Q: The target is a VapC family toxin from a type II toxin-antitoxin system of a Chloroflexota bacterium: MPTILVDTWAWLALNYKGDQDYQRAQMANRELLEQNYNYVTTNFVLDETYTLLRRRAYAQRSIEFGREIQQVISMGGLELLTITPDIEQDAWRIFEKYHDLSGLSYTDCTSFAVMHLLKIQEVFSNDKHFTVMGFTRRPF
The starting binder is a nanobody, numbered sequentially along its chain: EVQLVESGGGLVQAGESLRLSCAASGSSSNIELMGWYRQPPGKQREGVAAISEIGLTFYAESVKGRFAISKANAKNTVYLQMNSLRPEDTAVYYCKVLHGDKTYWGQGTQVTVSS
Where do they meet?

A: Mostly on target helices. Binder I54 nestles among target W11, L14, N15 and F65, binder L56 meets W11, Y39 and V72, and binder F58 covers M75, G76 and G77. Target Q26, N29 and E68 offer hydrogen bonds. Every structure and outcome here is a prediction, with no measurement behind it.

Q: What does the first trial, L33I/I54→P in the binder, do?

A: L33→I/I54→P is computed to be strongly unfavorable, and no reliable pose emerges. Binder L33 only grazes the target, but I54 fills a largely hydrophobic patch and hydrogen-bonds through its backbone to target Q26 and E68. Proline has less reach and no backbone NH, making it the likelier cause.

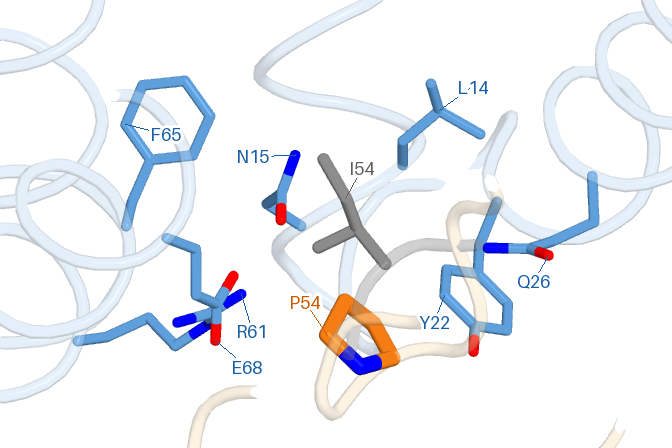
I54→P near target L14, N15, F65 and E68, with the old side chain gray, the new one orange and target residues blue. Only one of the repeated predictions is pictured each time, with dashes for its possible hydrogen bonds; the discussion ignores those that don't recur across predictions.

Q: What about N30→E/E32→H?

A: The pair is computed to be roughly neutral and is not kept. In CDR1, E30 forms a salt bridge with target K17, and H32 turns a like-charge approach to target E64 into a hydrogen bond. Binder S52 loses contact with target E68, however, which may offset those gains.

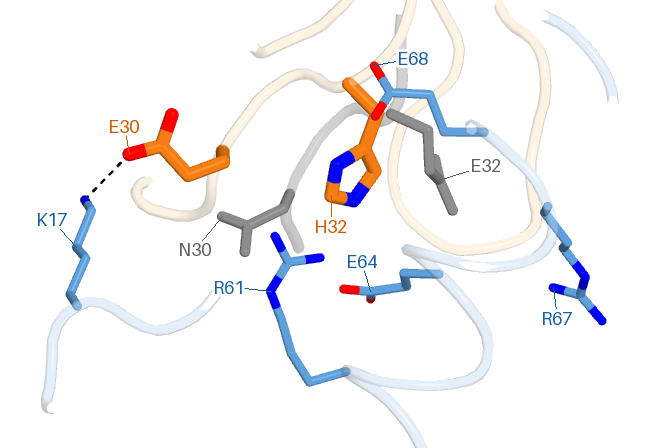
N30→E/E32→H with target K17, E64 and E68.

Q: And L33→Q/S52→Y?

A: This is computed to be very unfavorable, leaving the binder's placement uncertain. The small S52 in CDR2 hydrogen-bonds to target E68, where tyrosine may not fit. The polar glutamine at 33 could also contribute.

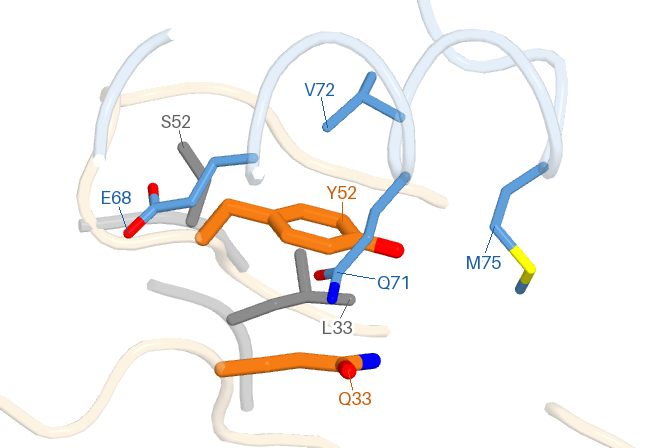
L33→Q/S52→Y with target E68, Q71, V72 and M75.

Q: How does A50→P/E53→D/F58→L fare?

A: It is computed to be highly unfavorable, with no dependable pose. Binder A50 and F58 both touch target M75, while E53 pairs with target K17. Proline could distort the backbone, aspartate shortens the reach and leucine covers less surface, but their effects cannot be separated.

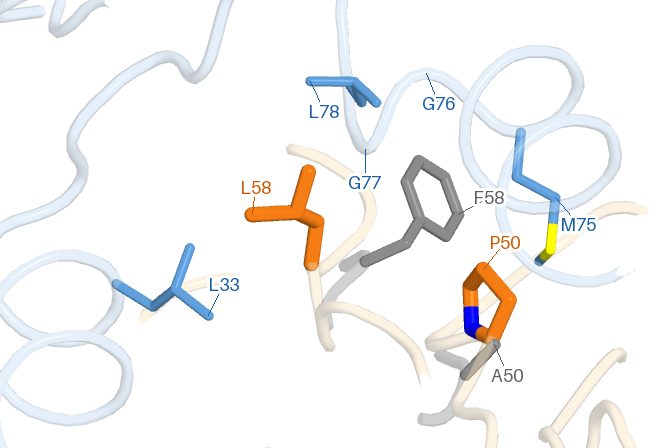
A50→P/F58→L, laid onto the earlier design's pose, near target M75, G76 and G77.

Q: What happens with S29→N/L98→Y?

A: Together they are computed to be favorable, giving a new best design so far. Binder position 29 has no lasting target contact either way. In CDR3, Y98 lies against target Q71 as leucine did. Its broader ring may cover that glutamine better, though the contacts do not explain the gain.

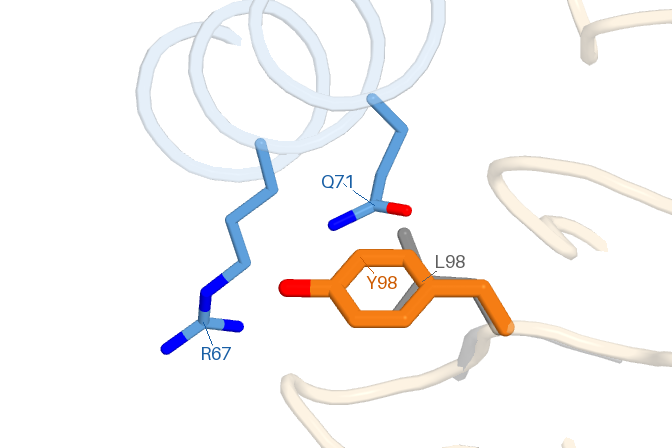
L98→Y beside target R67 and Q71.

Q: With those carried forward, what does F58→W/D101→Y do?

A: The result is computed to be unfavorable. W58 adds a hydrogen bond to the target M75 backbone, Y101 rests against target R67, and binder E32 gains a salt bridge to R67. But binder I54 loses its contacts with target N15 and Q26, and G55 its bond to target N29. The bulkier tryptophan may be shifting CDR2.

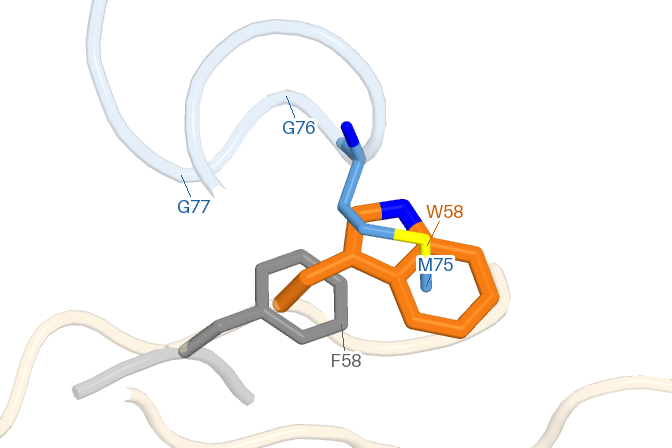
F58→W beside target M75, G76 and G77.

Q: And L33→F/A50→K?

A: That combination is computed to be sharply unfavorable, and the pose becomes unreliable. Both original binder residues touch target M75 in the best design so far. A large ring and a long charged chain may crowd this nonpolar contact.

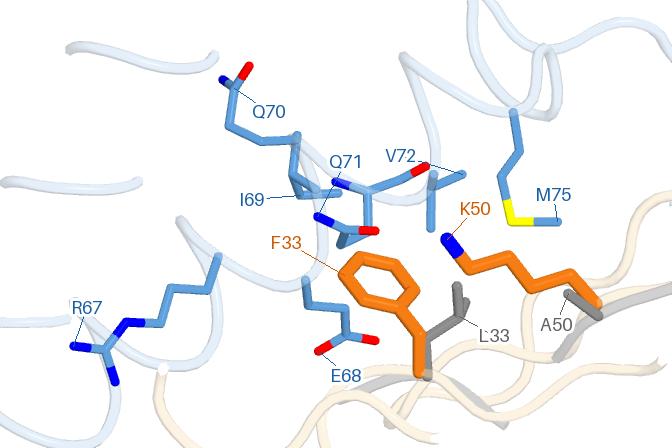
L33→F/A50→K, laid onto the earlier design's pose, near target Q71, V72 and M75.

Q: What comes of L33→E/G55→A?

A: These too are computed to be strongly unfavorable, without a trustworthy pose. Glutamate replaces a nonpolar neighbor of target M75 with a charge, a plausible cost. Binder G55 bonds through its backbone to target N29, and alanine's effect there is unresolved.

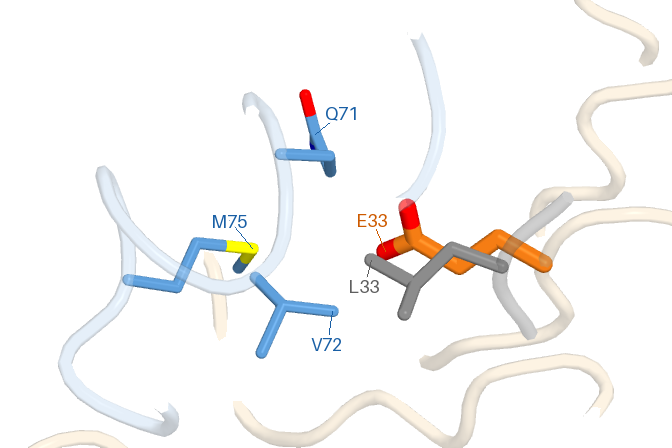
L33→E near target Q71, V72 and M75.

Q: How about G55→N/T57→I?

A: This trial is computed to be favorable and becomes the best design so far. N55 keeps the backbone bond to target N29 and adds a hydrogen bond to target Q26. I57 meets the target's own L33, as threonine did, but offers that leucine a more hydrophobic partner. Framework Y37 also gains contact with target M75. Either replacement could be responsible.

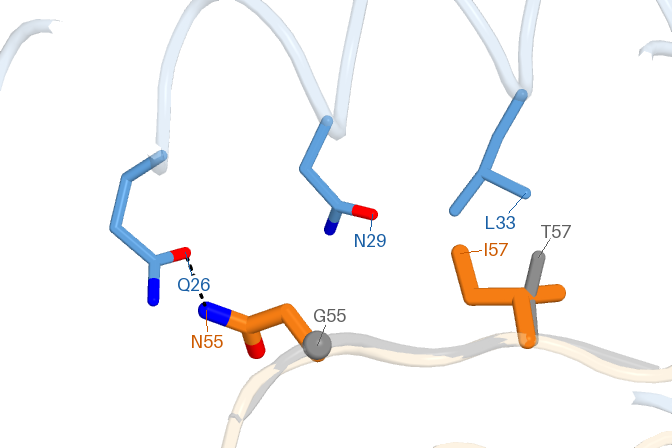
G55→N/T57→I with target Q26, N29 and L33.

Q: From there, what does E53→R/N55→D do?

A: It is computed to make little difference and is set aside. Binder E53 sits near the like-charged target E68, whereas R53 forms a salt bridge with it and a hydrogen bond to target N15, although it approaches the positive R61. Meanwhile, binder positions 54 and 55 both lose their bonds to target Q26. The gains and losses may cancel.

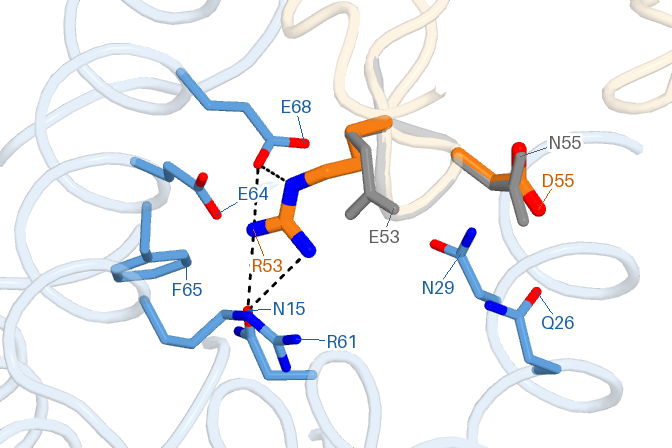
E53→R/N55→D with target N15, Q26, N29 and E68.

Q: And E53→R/H99→Q/D101→Y?

A: All three are kept, since the set is computed to be favorable. R53 again engages target E68 and N15, this time with the Q26 bonds intact. Y101 lies against target R67, as aspartate did, and binder E32 gains a salt bridge to R67, as in the earlier trial containing D101→Y. Position 99 makes no persistent contact. Better charge pairing is a plausible reason, but no replacement is isolated.

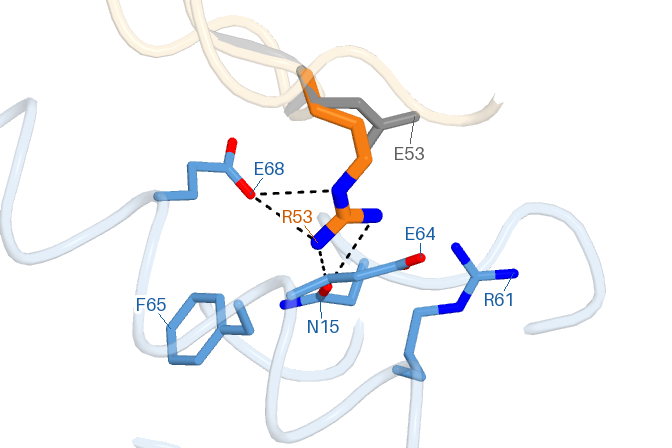
E53→R with target N15, R61 and E68.

Q: What does R53→V/L56→M/Y101→F do to that design?

A: It is computed to be heavily unfavorable, with no credible placement. Valine cannot make R53's side-chain bonds to target E68 and N15. Methionine may fit target W11, Y39 and V72 less well than branched leucine, and phenylalanine removes a hydroxyl from the ring beside target R67. Any of these could matter.

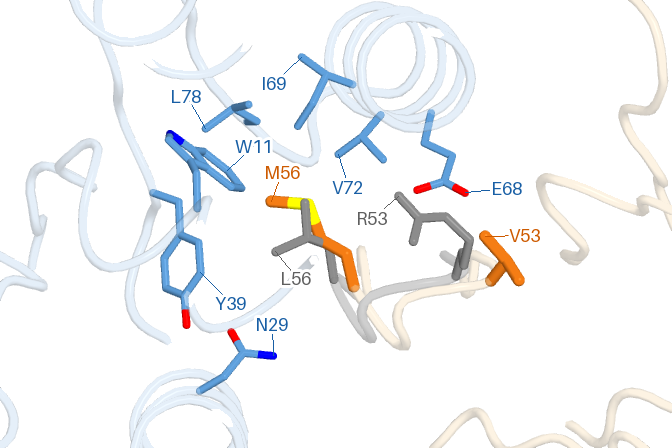
R53→V/L56→M with target W11, Y39, E68 and V72.

Q: What about L33→F/R53→K/Y101→H?

A: The effect is computed to be strongly unfavorable. F33 presses against target Q71, V72 and M75, which leucine only brushes, and H101 hydrogen-bonds to target R67. K53 pairs with target E64, giving up the E68 salt bridge and the N15 bond. That suggests positive charge alone may not replace arginine's forked, hydrogen-bonding tip, though the other replacements could also be costly.

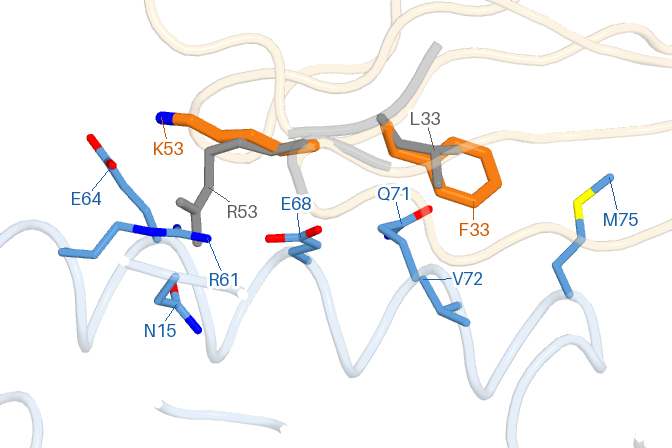
L33→F/R53→K with target N15, E64, E68 and M75.

Q: And E32→W/L33→F?

A: This pair is computed to be very unfavorable. W32 leans on target E64, abandoning glutamate's salt bridge to R67 and its contact with E68. F33 meets target Q71 and M75, while binder R53 sits less snugly against E68. Disruption of this charged network probably contributes.

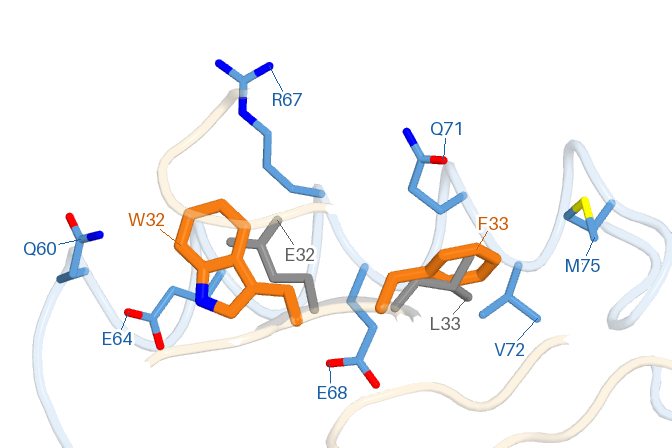
E32→W/L33→F with target E64, R67, E68 and M75.

Q: How does L33→F/F58→H turn out?

A: It is computed to be unfavorable. F33 again reaches target Q71, V72 and M75, and H58 keeps phenylalanine's contacts while adding hydrogen bonds to the target M75 and G76 backbone. The added contacts do not explain the decline. Crowding at 33 or a more polar ring at 58 might.

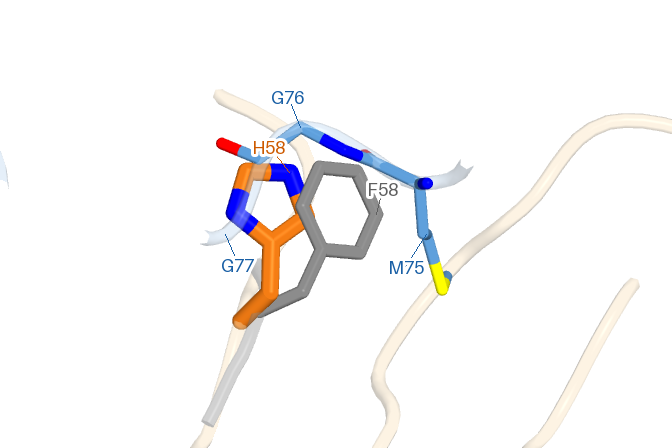
F58→H beside target M75, G76 and G77.

Q: Which design is best overall?

A: The one carrying S29→N/E53→R/G55→N/T57→I/L98→Y/H99→Q/D101→Y. It is computed to be far more favorable than the start, with a confidently predicted interface.
Its sequence is: EVQLVESGGGLVQAGESLRLSCAASGSSNNIELMGWYRQPPGKQREGVAAISRINLIFYAESVKGRFAISKANAKNTVYLQMNSLRPEDTAVYYCKVYQGYKTYWGQGTQVTVSS

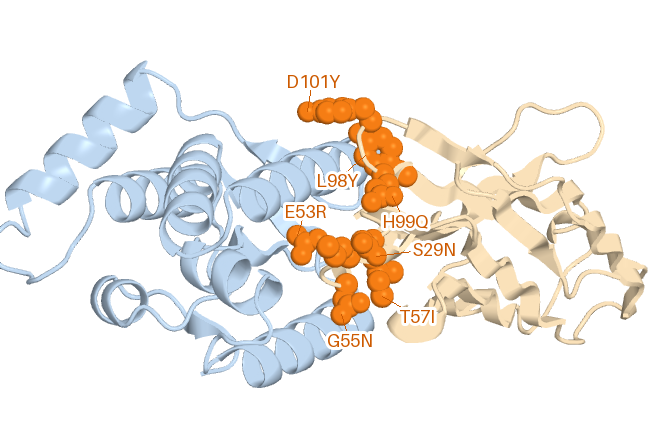
The final complex, with the target pale blue, the binder pale orange and side chains that differ from the start as orange spheres.

Q: What does this target want from a binder?

A: The predictions favor an interface led by CDR2, with nonpolar side chains in four places: binder I54 among target W11, L14 and F65; L56 against W11, Y39 and V72; I57 against target L33; and F58 over M75 to G77. Around these, they favor matched polar partners: binder S52 and R53 for target E68, N55 for Q26, and E32 for R67. Tyrosines at binder 98 and 101 cover target Q71 and R67.

They disfavor proline at binder 50 or 54, bulky residues at 50 or 52, and tryptophan at 32. Leucine at 33 and phenylalanine at 58 look best left alone, since every variant changing either is computed to be unfavorable, even when it adds contacts. These replacements all come in combinations, so the advice on any single position remains an inference.